# Reading a Nanobody Interface: KilAC Domain Protein

The target is the phage antirepressor KilAC domain-containing protein from *Staphylococcus aureus*, and the binder is a nanobody. Numbering is sequential along each chain shown.

Target sequence: MDGQRYYTTTEIAKEYELQARQLNKLLINEKVVVKDRCGYRLTTHNRERGLERVFVTTFMRSDGTPDESHSLKWTETGKQFIENLLESKGFEKGV

Starting binder sequence: QVQLQESGGGLVQPGGSLRLSCAASGTLSTTKRLGWYRQAPGKERELVASISSSGDTLYAESVEGRFTISRDNVKNTLYLQMNSLKPEDTAMYYCRDYGRKSWGQGTQVTVSS

Folding the sequences together gives this model.
């Protein structure tokens, strides 16, 4: 059903010689994403543009309590959006 | 192949300061970002600071408030002023011109307690 390729923020950041944390800081500053307890998500005005998908992973804490983590991954369109944003800020893909 | 030449590294005590310089055989980019990266033994190379052509800066959290990136267009030189140095800042420091595809040799900064 969903054969679309997804990219992590880490993968995109590495192409530009950045760590994921540094790319996320830029994305927050540009109001593309926000960070909450569960992870990163797009701001409201960027949603429903086909840029991302959030994946949920469940796990058990050491005390036996269930919890969730959310992983934001980028579509091909989302990756291109981030690349255009980075290049508009003067970053380039590395060698 | 165009080379970037870093200088200004050395041995310094915690709390000290150093100023790194980067020059190139040609003109440093006026349209792309310039930056400083560092790599400590056993660690990945990380961006320390970068500056856009319009002067917009990005710093690693670990150095924000202590390091300042700047460029001198007359001297065609990129600088990194490093204040309040800590042992964790010990690394080889590399200049990066995003308009180029190669790295320089680096300059060693060692902060010894």
């Amino acid at each position: 059903m969903d054969g679309q390729r997804y990219y992590t923020t880490t993968e995109i950041a590495k192409e530009y010689e950045l760590q994921a944390r540094q790319l996320n800081k830029l994305l927050i500053n540009e109001k593309v994403v926000v960070k909450d307890r569960c992870g990163y998500r797009l701001t409201t005005h960027n949603r429903e543009r086909g840029l991302e998908r959030v994946f949920v992973t469940t796990f058990m804490r050491s005390d036996g309590t269930p919890d969730e983590s959310h992983s934001l991954k980028w579509t091909e369109t989302g990756k291109q959006f981030i690349e255009n944003l980075l290049e508009s800020k003067g970053f380039e893909k590395g060698v | 192949q165009v080379q970037l030449q870093e200088s200004g590294g050395g041995l310094v005590q915690p709390g000290g300061s150093l100023r790194l310089s980067c020059a190139a055989s040609g003109t440093l980019s006026t349209t792309k970002r310039l930056g400083w990266y560092r790599q400590a033994p056993g660690k990945e190379r990380e961006l320390v600071a970068s500056i856009s052509s319009s002067g917009d800066t990005l710093y690693a959290e670990s150095v924000e408030g202590r390091f300042t990136i700047s460029r001198d267009n007359v001297k065609n030189t990129l600088y990194l002023q490093m204040n309040s140095l800590k042992p964790e800042d010990t690394a080889m420091y590399y200049c990066r011109d995003y308009g180029r595809k190669s790295w320089g040799q680096g300059t060693q900064v060692t902060v010894s307690s």

Every structure and every binding outcome below is a computer prediction; none has been measured in the laboratory.

## Arg33, Tyr59 and Arg96

How would you describe the impact on binding of R33S in CDR1 together with Y59D in CDR2?

Negative, most likely, and by a large margin: the design is predicted to bind far worse, so the starting binder remains the parent. There, the binder's Arg33 side chain hydrogen-bonds to the backbone of target Lys89 and packs against Lys89, Gly90 and Phe91, while its backbone pairs with that of Gly90. Tyr59 hydrogen-bonds to target Lys25 through its own backbone. The model cannot place the new design reliably, so its contacts are unknown. Serine is probably too short to replace arginine's reach, though the two substitutions cannot be separated.

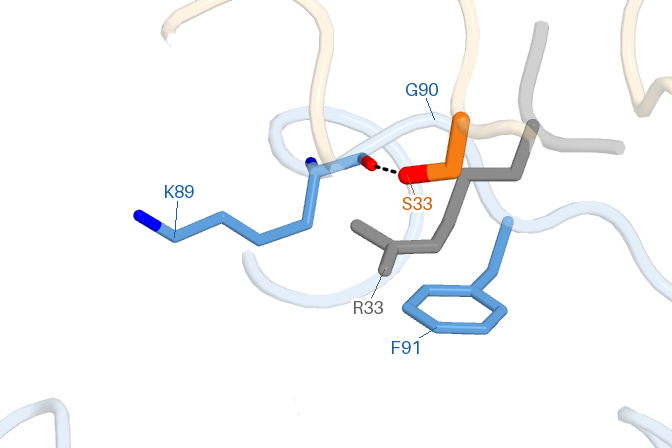
R33S beside target residues Lys89, Gly90 and Phe91, with the old side chain in gray, the new one in orange and the target in blue. These views use one predicted model apiece and draw its polar contacts as dashes; a bond that most other predictions lack is treated as absent in the text.

I'm deciding whether to order the design that carries S50K in CDR2 and R96G in CDR3. Does it bind the target better or worse than the parent?

Worse, according to the prediction, and far worse; the parent is kept. In the parent, the binder's Ser50 makes only marginal contact with target Phe91, whereas Arg96 forms a salt bridge with target Glu17. No dependable pose emerges for the new design. A likely factor is that glycine has no charged side chain to offer Glu17, but Lys50 arrives at the same time and may share the blame.

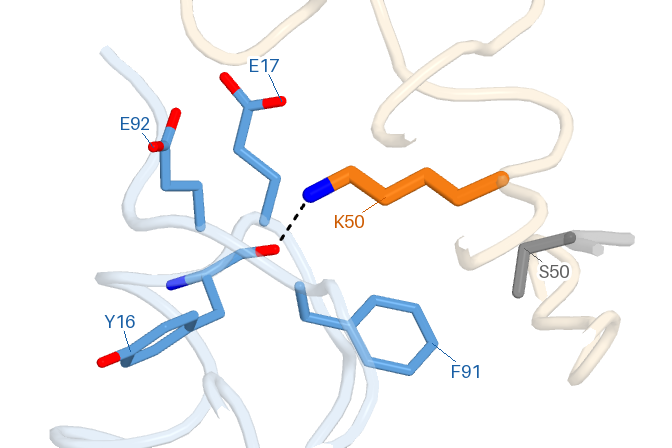
S50K shown with target residues Tyr16, Glu17, Phe91 and Glu92.

## Lys32, Lys101 and position 58

Does combining K32L in CDR1, L58I in CDR2 and K101F in CDR3 compromise binding relative to the parent?

Yes, the prediction is a large loss, and the parent stands. In it, the binder's Lys32 packs against target Glu92 and forms a salt bridge with it, Leu58 packs on target Lys25, and Lys101 packs on target Val95. The model finds no trustworthy placement for the triple substitution. Leucine at 32 cannot pair with the negative charge of Glu92, which probably hurts, but no single substitution can be held responsible.

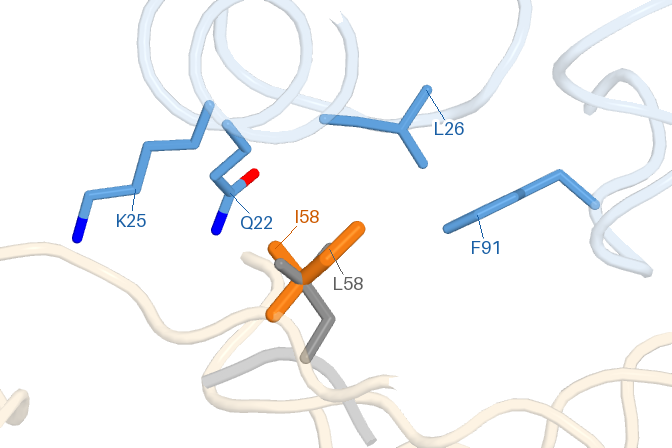
L58I shown with target residues Gln22, Lys25, Leu26 and Phe91.

Does a second triple, K32N, L58I and K101G, leave binding intact?

No, binding is predicted to be severely impaired, and the parent carries on unchanged. The same three parent contacts are at stake: Lys32 with target Glu92, Leu58 with Lys25, and Lys101 with Val95. Again the modelled complex is too uncertain to show what replaces them. Asparagine is polar but uncharged, so it probably cannot stand in for Lys32's salt bridge. How much each of the other two substitutions matters is unclear from this design alone.

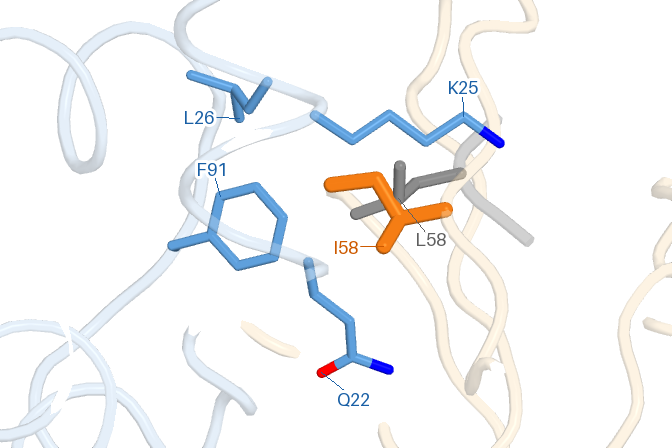
L58I, from the design that also carries K32N and K101G, with target residues Gln22, Lys25, Leu26 and Phe91.

Now leave Leu58 alone and keep only K32N and K101G. How would you describe the impact on binding?

Negative, most likely, but less severe than for the triple; the parent still holds its place. This time the model does give a pose. Asn32 has no lasting contact with the target, and Gly101 makes only slight contact with Glu92. The binder's Arg33 also loses its packing on target Lys89 and its backbone pairing with Gly90. New contacts appear, including salt bridges from the binder's Arg45 to target Glu17 and from its Glu61 to target Arg21, yet they do not make up the predicted difference. Since only L58I separates this design from the previous one, isoleucine at 58 appears to add to the harm in this setting.

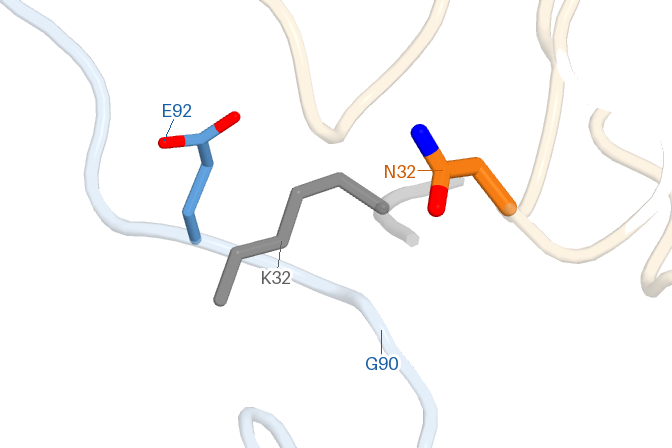
K32N shown with target residues Gly90 and Glu92.

I'm deciding whether to order the design with S52V and L58R, both in CDR2. Does it bind better or worse than the parent?

Worse, by prediction, though not drastically so, and the parent is retained. The binder's Ser52 has only a faint contact with target Lys89, and Val52 has no lasting one. At 58, the packing on target Lys25 gives way to packing on Leu26 and Phe91, but the new arginine sits close to Lys89. Two positive charges so near each other probably cost something. The binder's Leu47 also stops packing on target Gln22.

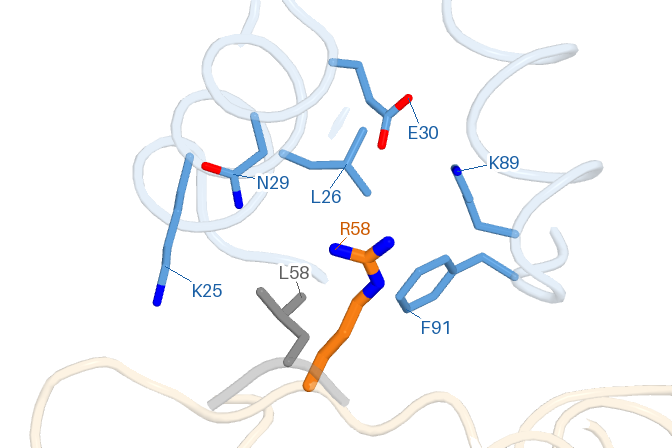
L58R shown with target residues Lys25, Leu26, Asn29, Glu30, Lys89 and Phe91.

Does pairing K32R in CDR1 with S50A in CDR2 compromise binding relative to the parent?

Yes, and heavily, the model suggests; the parent remains. Lys32 is the residue that pairs with target Glu92, and Ser50 is the one with marginal contact to Phe91. Arginine keeps the positive charge, so loss of charge cannot explain this result. With no reliable pose for the new design, the contacts leave the cause open, and either substitution could contribute.

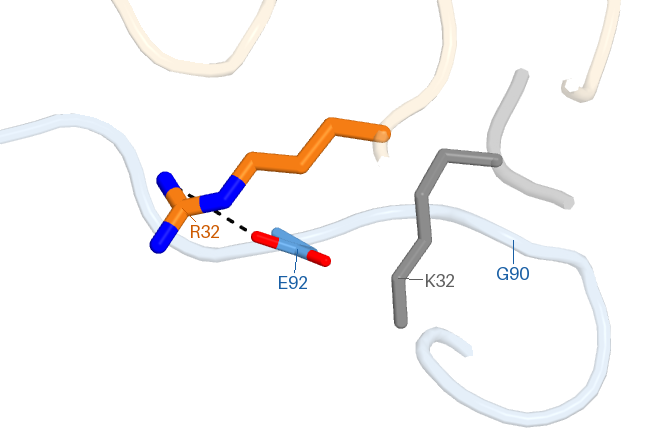
K32R shown with target residues Gly90 and Glu92.

## The CDR2 face and its neighbours

Does the combination of S52G and L58F in CDR2 with Y98S in CDR3 leave binding intact?

Yes, and it is predicted to improve it, so this design becomes the new parent. The binder's Phe58 now packs on target Gln22, Lys25 and Leu26, where Leu58 packed on Lys25 alone. A larger, aromatic side chain plausibly covers more of this surface. Elsewhere, Gly52 gives up a faint contact with Lys89, Ser98 packs on Glu92 where Tyr98 packed on Phe91, and Leu47 loses its packing on Gln22. The three substitutions arrive together, so the gain belongs to the set.

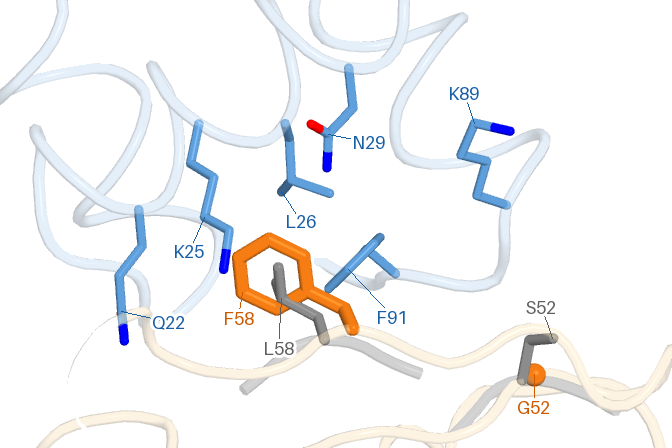
L58F and S52G shown with target residues Gln22, Lys25, Leu26, Asn29, Lys89 and Phe91.

How would you describe the impact on binding of adding L28F in CDR1 and S50T in CDR2 to that parent?

Positive, most likely; the design is predicted to bind better and takes over as the parent. The binder's Thr50 packs on target Phe91, which Ser50 barely reached, and threonine's extra methyl group may account for that. Position 28 has no lasting target contact before or after, so the contacts do not show what Phe28 contributes, if anything. Ser98 loses its packing on Glu92 along the way.

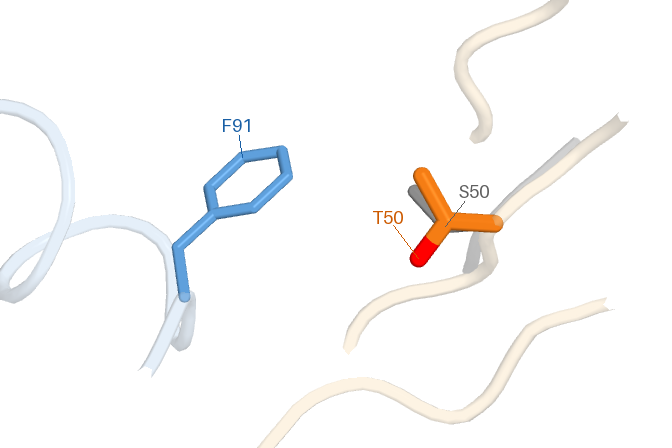
S50T shown with target residue Phe91.

I'm deciding whether to order the design with F58M in CDR2 and K101Y in CDR3. Does it bind better or worse than the parent?

Worse, and by a wide margin, if the model is right; the parent is kept. In this parent, the binder's Phe58 packs on target Gln22, Lys25 and Leu26, and Lys101 forms a salt bridge with Glu92 while its side chain hydrogen-bonds to the backbone of Lys93. The new design has no pose worth interpreting. Tyrosine lacks the positive charge that pairs with Glu92, a probable part of the loss, but F58M changes a second contact site at once.

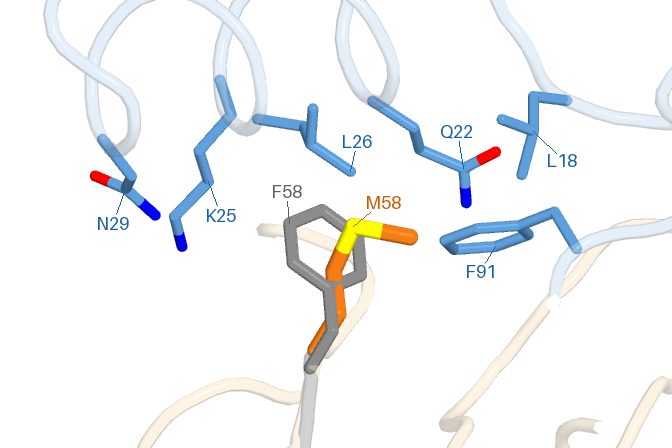
F58M shown with target residues Leu18, Gln22, Lys25, Leu26, Asn29 and Phe91.

## The two lysines and Glu92

Does K32L in CDR1, joined by G99S and K101F in CDR3, compromise binding relative to the parent?

Yes, a large drop is predicted, and the parent is unchanged. Here the model shows a shifted pose. The binder's Leu32 packs on target Lys89 and Gly90 but no longer meets Glu92, and neither Ser99 nor Phe101 keeps a lasting contact. Both lysine salt bridges to Glu92 are therefore gone, a plausible cause of the loss. Arg33 loses its backbone pairing with Gly90, and Tyr37 loses its contacts with Glu17. Leu47 and Phe58 gain contacts with Glu17 and Leu18 respectively, without rescuing the prediction.

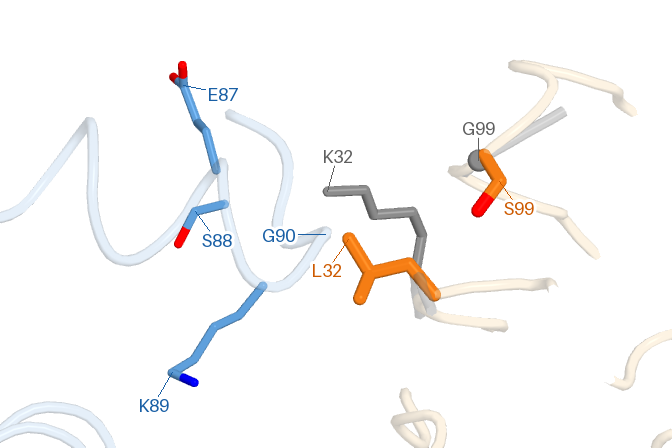
K32L and G99S near target residues Glu87, Ser88, Lys89 and Gly90, with the old binder laid onto the new pose.

Does the set K32H in CDR1, F58L in CDR2 and K101W in CDR3 leave binding intact?

No, the model expects it to be badly impaired, and the parent stays in place. Lys32 and Lys101 both form salt bridges with target Glu92 in the parent, while Phe58 packs on Gln22, Lys25 and Leu26. The new arrangement cannot be modelled with confidence. Histidine is mostly uncharged at neutral pH and tryptophan is neutral, so weaker pairing with Glu92 is a reasonable suspicion. F58L, which restores the starting residue, may matter too.

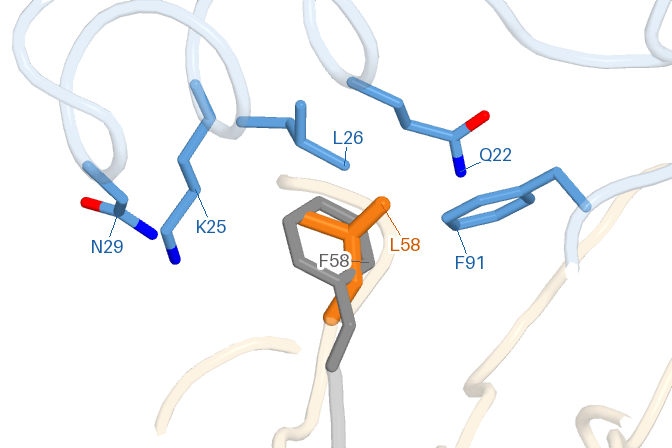
F58L shown with target residues Gln22, Lys25, Leu26, Asn29 and Phe91.

## Arg33 and its partners

How would you describe the impact on binding of R33D in CDR1 together with Y59W in CDR2?

Negative, most likely, and strongly so; the parent is not replaced. The binder's Arg33 still serves target Lys89, Gly90 and Phe91 in this parent, and Tyr59 still bonds to Lys25 through its backbone. No firm pose is available for the new pair. Aspartate puts a negative charge where a long positive side chain was, which probably disrupts the site. The role of Trp59 cannot be read from the contacts.

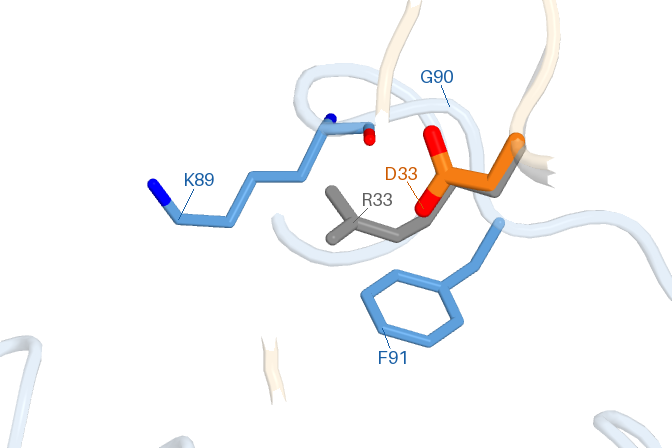
R33D near target residues Lys89, Gly90 and Phe91, with the variant laid onto the earlier design's pose.

I'm deciding whether to order the design with R33H in CDR1 and K101R in CDR3. Does it bind better or worse than the parent?

Worse, the prediction says, and by a large amount, so the parent survives. Arg33's contacts with target Lys89, Gly90 and Phe91 are at stake, as is Lys101's salt bridge with Glu92. The replacement contacts cannot be resolved. Histidine is shorter than arginine and mostly uncharged, so it may not fill the same role. Arg101 keeps its positive charge, yet its own effect remains untested.

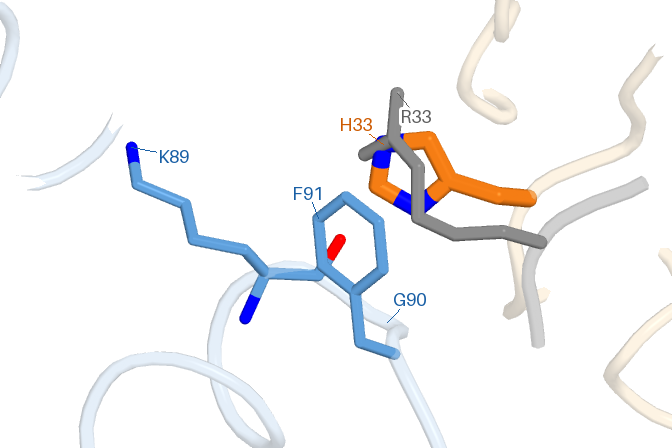
R33H shown with target residues Lys89, Gly90 and Phe91.

## From CDR2 across to Arg96

Does combining F58G and Y59I in CDR2 with R96P in CDR3 compromise binding relative to the parent?

Yes, severely, by the model's estimate, and the parent is retained. The binder's Phe58 packs on target Gln22, Lys25 and Leu26, Tyr59 makes its backbone bond to Lys25, and Arg96 pairs with Glu17. The model offers no settled pose after the change. Glycine has no side chain to cover the surface under Phe58, and that probably contributes, but three sites change together.

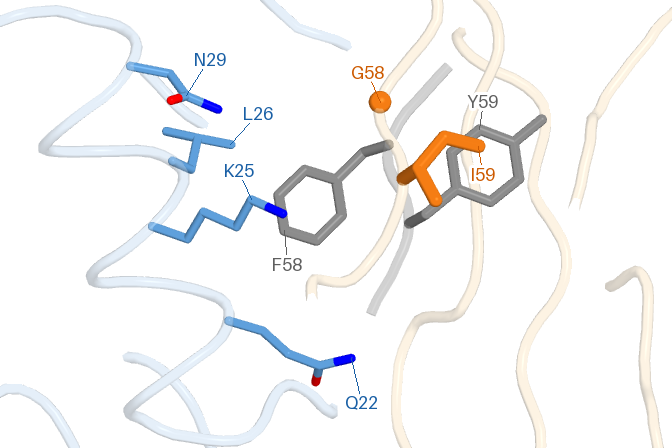
F58G and Y59I shown with target residues Gln22, Lys25, Leu26 and Asn29.

Does T50D in CDR2 with R96K in CDR3 leave binding intact?

No, a large loss is predicted, and the parent is not displaced. The binder's Thr50 packs on target Phe91, and Arg96 forms its salt bridge with Glu17. The new design's contacts are too uncertain to read. A charged aspartate probably suits the aromatic Phe91 poorly. Lysine preserves the charge at 96, so charge loss cannot be the explanation there.

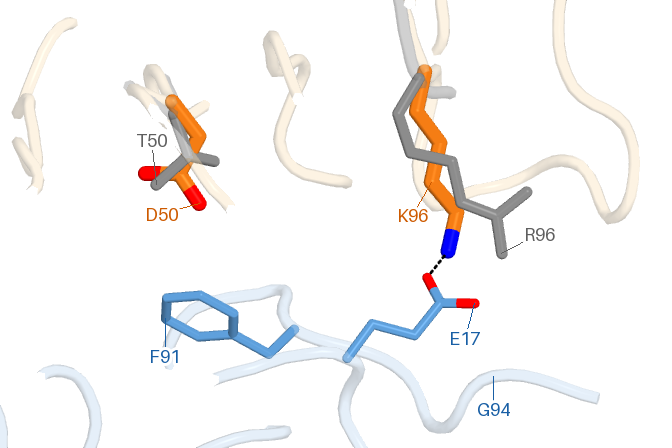
R96K and T50D shown with target residues Glu17, Phe91 and Gly94.

## The complete interface

The overall best is the design that adds L28F and S50T to S52G, L58F and Y98S. It is predicted to bind far better than the starting binder, with moderate confidence in the modelled interface.

Final binder sequence: QVQLQESGGGLVQPGGSLRLSCAASGTFSTTKRLGWYRQAPGKERELVATIGSSGDTFYAESVEGRFTISRDNVKNTLYLQMNSLKPEDTAMYYCRDSGRKSWGQGTQVTVSS

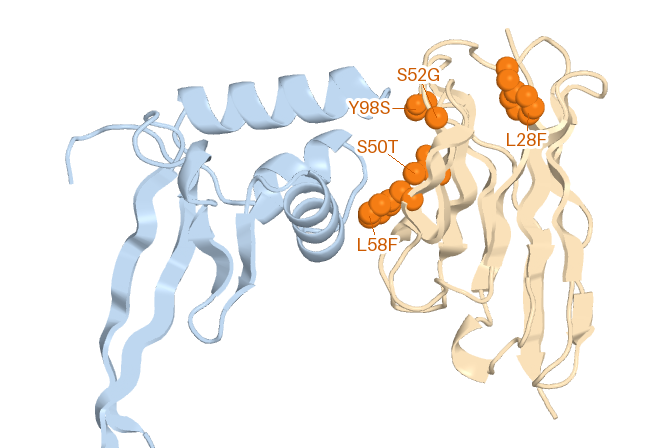
The whole final complex, with the target in pale blue, the binder in pale orange and the side chains that differ from the start as orange spheres.

## What this target wants from a binder

The predictions favor a long, positively charged arginine at 33, serving target Lys89, Gly90 and Phe91. Serine, aspartate and histidine all accompany large predicted losses there, though never alone. Arg96, facing Glu17, shows the same pattern with glycine, proline and even lysine.

Lysines at 32 and 101 suit the negative charge of Glu92. Neutral replacements appear only in losing combinations, so they are best avoided. Arginine at either position also appears in a losing design, so charge alone may not be enough, but its partners cloud the verdict.

Position 58 favors a broad aromatic side chain over Gln22, Lys25 and Leu26. Phenylalanine belongs to the improved designs, while isoleucine, arginine, methionine, glycine and a return to leucine all sit in weaker ones. Only isoleucine's harm is partly isolated.

At 50, small threonine against Phe91 looks favorable; lysine, aspartate and alanine do not, each with a partner substitution. Tyr59 is best left alone: its known contact runs through the backbone, yet aspartate, tryptophan and isoleucine all coincide with large losses. The framework contacts from Tyr37, Leu47 and Glu64 are worth preserving, although no design changes them directly.